Researcher: The target is a cytosolic protein from Borrelia: MHNKDTVKFIKNLENARERYFNLIEKVQNNKYWLPVFTNVCSYNDVKKMYYDELNEVNKIAEAKIEKQILELILSK

The starting nanobody, numbered sequentially along its chain, is: EVQLVESGGGLVQPGGSLRLSCAASGFTVSDYMMGWFRQAPGQEREFVAAIFSSEGFTDYSDSAEGRFTISRDNAKNTVYLQMNSLKPEDTGVYFCARGPSGRYIDSRMVWGQGTQVTVSS

Predicted structure:
């Protein structure tokens, strides 16, 4: 038996998930903001980084996004 | 066309070892999270191990931690699962999967056909 409040709640979660990944997509090519938006480091941190360190934190941010997506897939 | 071909399964005694291989074509394995999942008869597929894009960080299920090692060879576009100290509970069909990509914001899973692992005395 479907609960109308439960169906609405699930749909709101799916919409929020979509908004999050749309925001990630907007910043994903910005090496300075992607690590900040994904909470890997602060903006003050990235301002002081050399390119090698900046590349490393971006790879960590990419892995963090992959884990988040996988967790959403597996929770279904 | 994206394709994943698993191999290396077989029958092994408890305490034994196997190495599974997953040859990928149609995409670059280092651009995606790659993973191993397993399915026992009558059960849902369960996560075993993952290797993430680029730097190759890894993650394991509780049951695999300390016994299994996921790795990849980017030159061969192949992912491996080294399984040691095998137990009867490890019996099942092992699937290679192309998982999500943080680089391309891609959430679609692609599955191989699976390889059977049987641990029995």
């Amino acid at each position: 038996m479907h609960n109308k409040d439960t169906v609405k709640f699930i749909k709101n979660l799916e919409n929020a998930r979509e908004r999050y990944f749309n925001l990630i997509e907007k910043v994903q090519n910005n090496k300075y903001w992607l690590p900040v938006f994904t909470n890997v480091c602060s903006y003050n941190d990235v301002k002081k980084m050399y390119y090698d360190e900046l590349n490393e934190v971006n790879k960590i941010a990419e892995a963090k996004i992959e884990k988040q997506i996988l967790e959403l897939i597996l929770s279904k | 066309e994206v394709q994943l071909v698993e191999s290396g399964g077989g029958l092994v005694q408890p305490g034994g070892s196997l190495r599974l291989s997953c040859a990928a074509s149609g995409f670059t394995v280092s651009d995606y999270m790659m993973g191993w999942f397993r399915q026992a008869p009558g059960q849902e597929r369960e996560f075993v191990a993952a290797i993430f894009s680029s730097e190759g960080f890894t993650d394991y299920s509780d049951s695999a931690e300390g016994r299994f090692t996921i790795s990849r060879d980017n030159a061969k576009n192949t992912v491996y699962l080294q399984m040691n100290s095998l137990k009867p509970e490890d019996t099942g069909v092992y699937f290679c999967a192309r998982g999500p990509s943080g680089r391309y914001i891609d959430s679609r899973m692609v599955w191989g056909q699976g390889t059977q692992v049987t641990v029995s005395s």

Modeller: All structures, and all verdicts on whether binding rises, falls or holds, are computed rather than measured.

Researcher: What does D59N do in the binder's CDR2?

Modeller: The starting design has no reliable placement on the target, so D59's contacts are unknown. The substitution is predicted to impair binding. The mutant cannot be placed either, leaving the reason unclear.

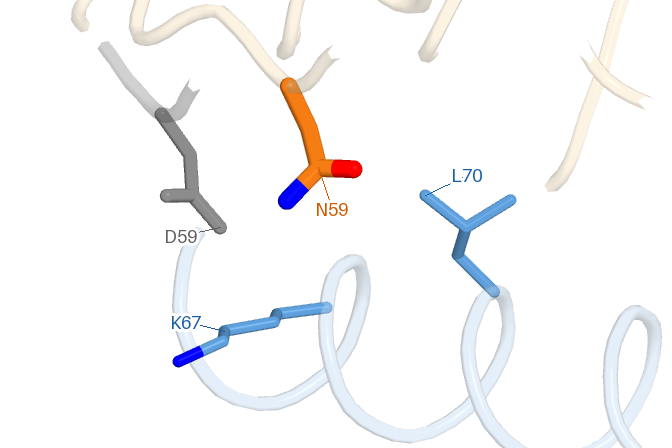
D59N near target K67 and L70, with the old side chain gray, the new one orange and target residues blue. Here and below, any dashes link polar atoms that lie close in one sampled model; a bond that most other predictions lack is treated as absent in the text.

Researcher: And P100D, in CDR3?

Modeller: P100 likewise has no assignable partners. Predicted binding is impaired, again without a dependable structure to explain why.

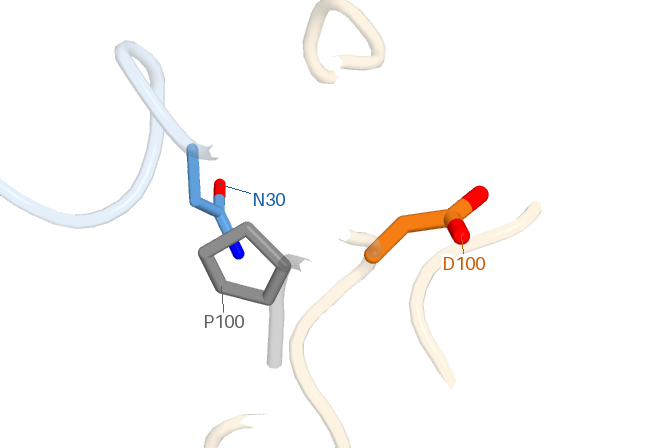
P100D near target N30, with the old binder superposed on the new pose.

Researcher: What about E55D in CDR2 with G102D in CDR3?

Modeller: Neither original residue has known contacts. The pair is expected to impair binding, and placement stays uncertain. The starting design remains the current lead.

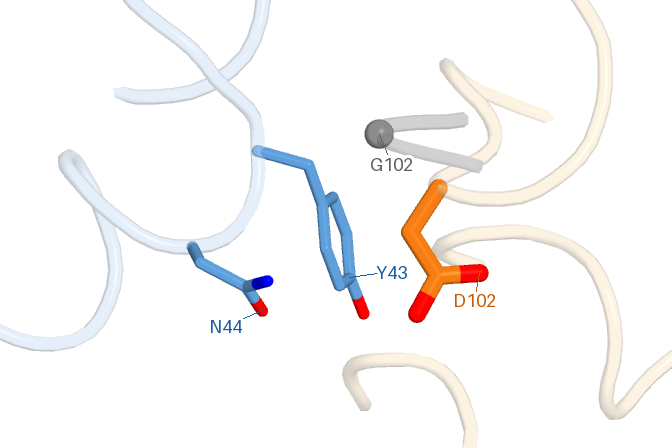
G102D near target Y43 and N44, with the old binder superposed on the new pose.

Researcher: Suppose P100D comes with its CDR3 neighbour G99L.

Modeller: The old contacts are unknown here too. This mutant is predicted to improve binding and becomes the current lead. It adopts a defined pose, with L99 against target I73 and D100 forming a salt bridge to target R17. Since P100D alone is unfavourable, leucine makes the difference in this pairing, perhaps by supplying a hydrophobic contact that positions the aspartate.

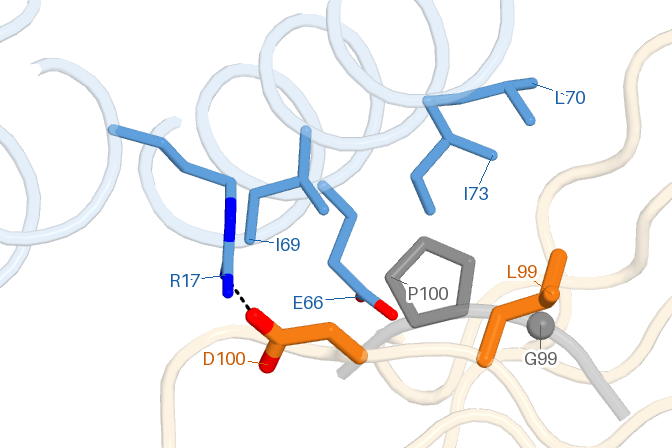
G99L and P100D with target R17, E66, I69, L70 and I73.

Researcher: From that lead, how do F52I and E55G in CDR2 fare?

Modeller: F52 lies against A63, E66, K67 and L70 on a target helix, while E55 packs against target K59 and pairs with its charge. The substitutions are predicted to impair binding severely, and no reliable pose remains. Losing both the ring's packing and the salt bridge may be responsible, but their effects cannot be separated.

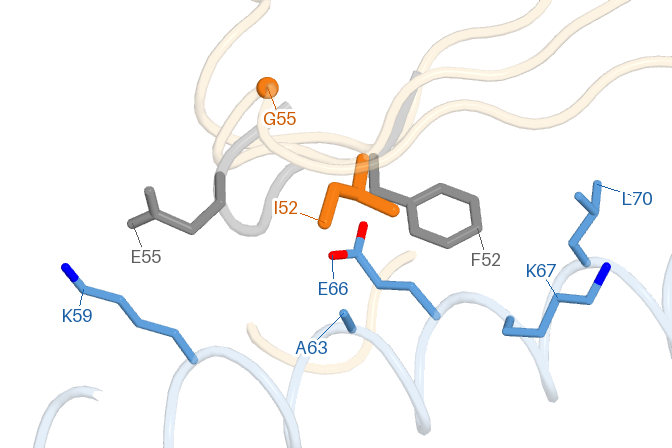
F52I and E55G overlaid on the earlier pose, with target K59, A63, E66, K67 and L70.

Researcher: What about A50Y in CDR2 together with L99M?

Modeller: A50 touches target L70, and L99 touches target I73. Modelled binding is greatly impaired, with no settled placement. Tyrosine may crowd a space suited to alanine, though the more flexible methionine could also contribute.

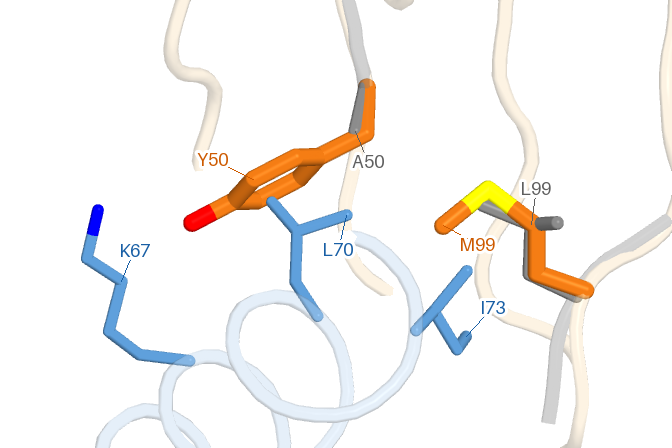
A50Y and L99M overlaid on the earlier pose, with target K67, L70 and I73.

Researcher: And F52N by itself?

Modeller: This removes the ring covering target A63, E66, K67 and L70. It is predicted to impair binding sharply, and the pose becomes uncertain. A small polar amide is probably a poor match for the nonpolar surface of that helix.

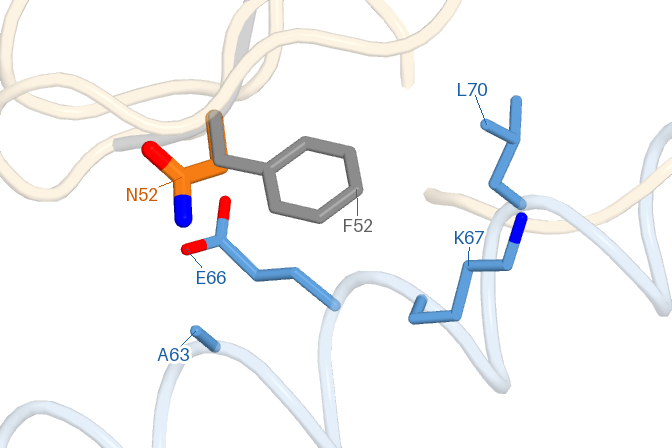
F52N overlaid on the earlier pose, with target A63, E66, K67 and L70.

Researcher: What happens with S101H in CDR3?

Modeller: S101 only grazes target E66 and I69. Histidine is predicted to improve binding, so it joins the current lead. It makes no consistent target contact itself. Elsewhere, binder F57 gains packing with target I60, and binder I105 with target F21. Meanwhile E55 stops packing against target K59, L99 loosens from target I73, and D100 loses its salt bridge to target R17. The loop may be rearranging, but these contacts do not clearly explain the gain.

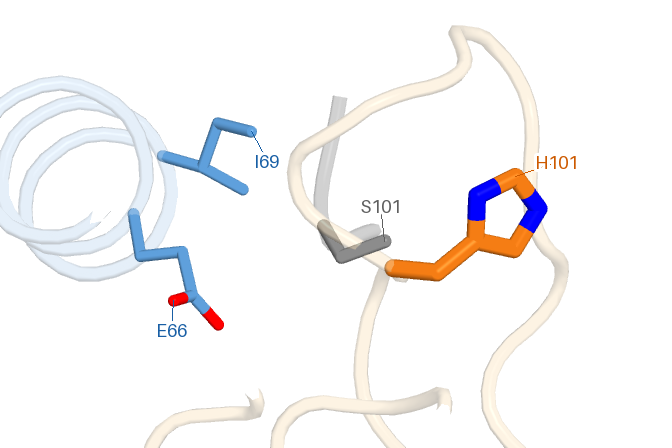
S101H with target E66 and I69.

Researcher: How about S53N and F57M, both in CDR2?

Modeller: S53 hydrogen-bonds to target E66 through both backbone and side chain, and F57 rests on target K59, I60 and A63. The prediction is heavily impaired binding, without a trustworthy pose. Asparagine may upset the short serine's bonding geometry, or methionine may fail to replace the flat ring.

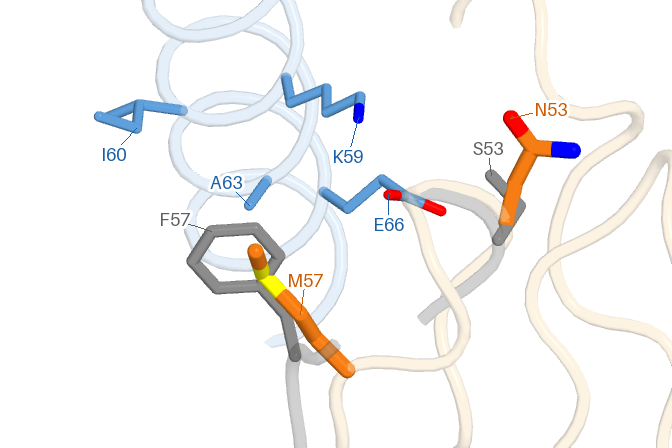
S53N and F57M with target K59, I60, A63 and E66.

Researcher: And F57S with L99I?

Modeller: F57 covers that same patch, while L99 now just brushes target L70 and I73. This mutant is expected to impair binding greatly and cannot be placed reliably. Serine plausibly gives up too much packing surface, although isoleucine's branching near the backbone might also disturb CDR3.

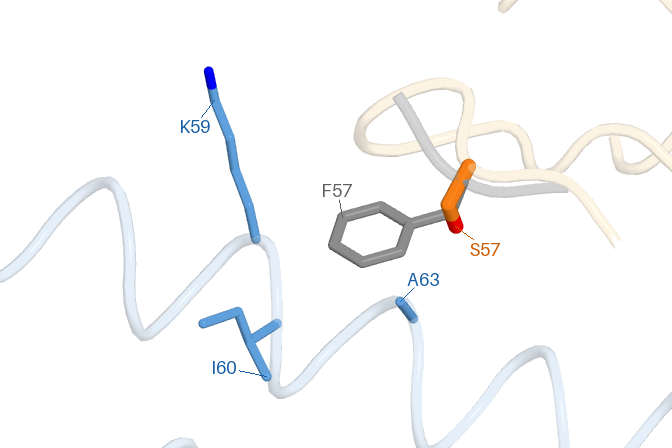
F57S overlaid on the earlier pose, with target K59, I60 and A63.

Researcher: What does F52N do now that the binder carries H101?

Modeller: F52 still contacts target A63, E66, K67 and L70. Once more, asparagine is predicted to impair binding severely, leaving no clear pose. The apparent need for a hydrophobic side chain holds in both backgrounds.

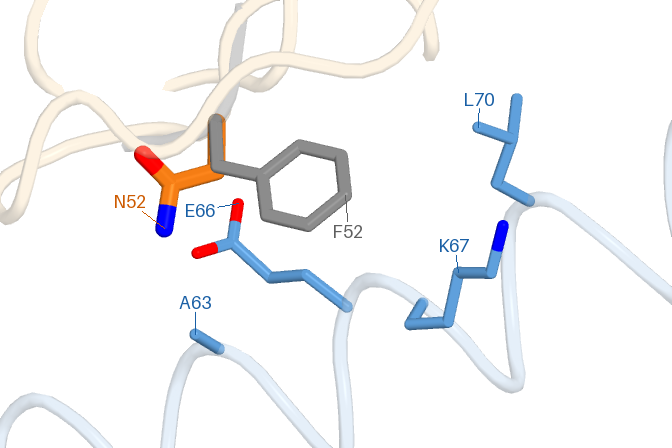
F52N overlaid on the earlier pose, beside target A63, E66, K67 and L70.

Researcher: What about F57Y?

Modeller: The phenylalanine meets target K59, I60 and A63. Adding a hydroxyl impairs predicted binding. Tyrosine keeps only A63, although binder E55 regains packing against target K59. The hydroxyl may shift the ring off part of its patch.

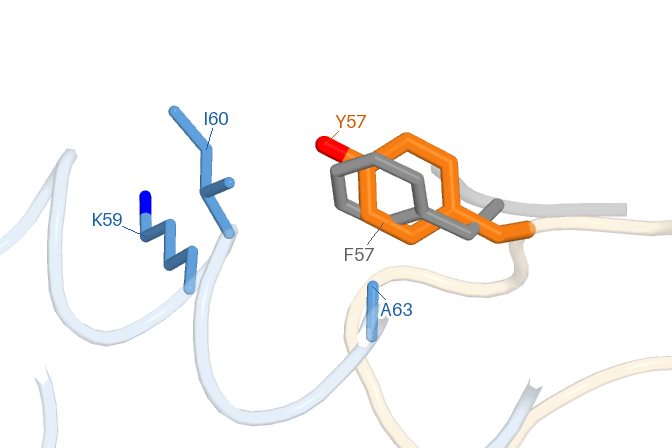
F57Y with target K59, I60 and A63.

Researcher: And M33L, in CDR1?

Modeller: M33 reaches target I69 and L70. Leucine is predicted to impair binding. It touches only L70, suggesting that methionine's longer, unbranched chain fits this surface better.

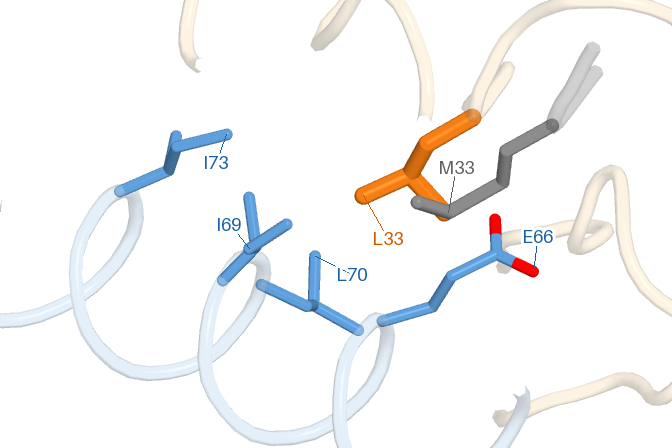
M33L with target E66, I69, L70 and I73.

Researcher: Suppose F57Y is combined with G102V.

Modeller: F57 sits against target K59, I60 and A63, and G102 skims target E66 and I69. Together the substitutions impair computed binding. Y57 again retains only A63, with E55 packing against target K59, while V102 scarcely reaches target F21. Valine seems to add too little to offset the tyrosine.

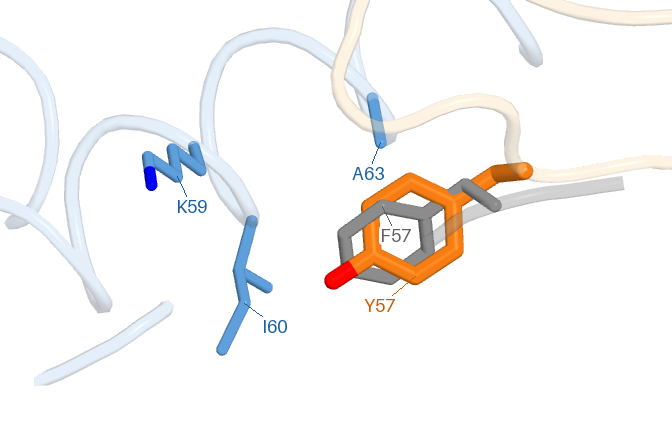
F57Y in the double mutant, with target K59, I60 and A63.

Researcher: What does Y104P do in CDR3?

Modeller: Y104 has only a glancing contact with target Q28. Proline is predicted to impair binding, so the current lead stands. P104 has no persistent partner, and binder F57 loses target I60. Proline's backbone constraint may alter the loop and shift the binder.

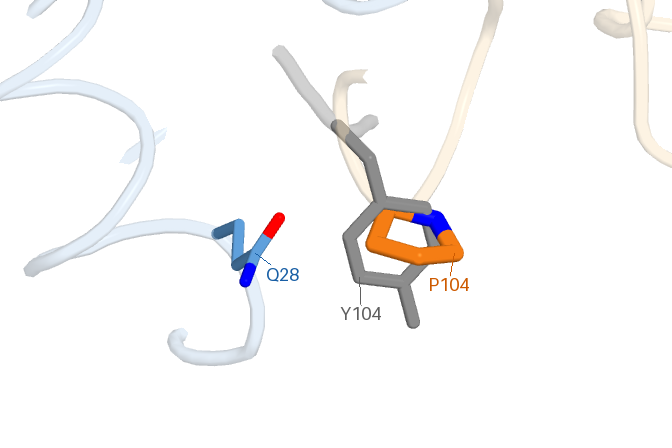
Y104P with target Q28.

Researcher: And F52L with G102W?

Modeller: F52 packs against target A63, E66, K67 and L70, whereas G102 hardly meets target E66 and I69. The pair is predicted to improve binding greatly and becomes the current lead. L52 keeps A63 and E66, and W102 spreads across target I24, Q28, L34, E62, I65 and E66.

The pose also shifts. In the binder's framework, F37 gains packing with target F9, and Q39 packs against and hydrogen-bonds to target D5. Binder S54 loses its packing with target E62, and E55 its salt bridge to target K59. The broad indole plausibly fills space that glycine leaves empty while leucine keeps position 52 hydrophobic, but neither substitution appears alone, so the gain belongs to the pair.

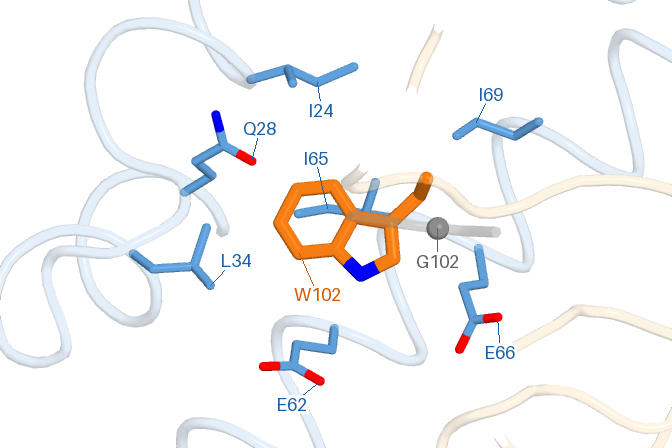
G102W with target I24, Q28, L34, E62, I65, E66 and I69, with the old binder superposed on the new pose.

Researcher: Which design ranks best overall?

Modeller: That last mutant, which carries F52L, G99L, P100D, S101H and G102W. Its predicted binding is far better than the starting design's, and its interface is modelled with confidence.

Its sequence is: EVQLVESGGGLVQPGGSLRLSCAASGFTVSDYMMGWFRQAPGQEREFVAAILSSEGFTDYSDSAEGRFTISRDNAKNTVYLQMNSLKPEDTGVYFCARLDHWRYIDSRMVWGQGTQVTVSS

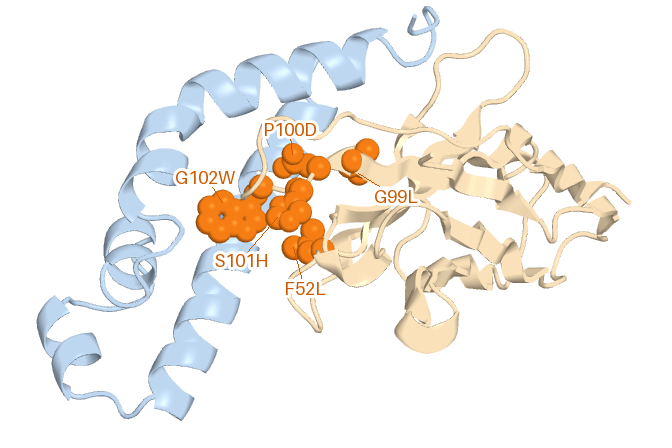
The whole final complex, with the target pale blue, the binder pale orange and side chains that differ from the start as orange spheres.

Researcher: What does this target want from a binder?

Modeller: The predictions favor broad hydrophobic coverage of its helices, supported by polar anchors. In CDR3, that means tryptophan at 102, paired with leucine at CDR2 position 52. Binder D100 bridges to target R17 again in the final pose, R103 pairs with target E62, and I105 covers target F21. Leucine at 99 and histidine at 101 are favored too, though their final roles may be indirect.

Along the target helix bearing A63, E66 and L70, the preferred binder residues are methionine at 33, a hydrophobic side chain at 52 and phenylalanine at 57, with small A50 against L70 and serines 53 and 54 hydrogen-bonding to E66. Binder M109 and framework F37, R45 and W111 surround target F9, while framework F47 covers target L70 and L74, although no mutant probes those positions.

The predictions argue against asparagine at 52, tyrosine at 57, leucine at 33 and proline at 104. Enlarging 50 or 53 and removing the ring at 57 also look risky, but that evidence comes only from double mutants.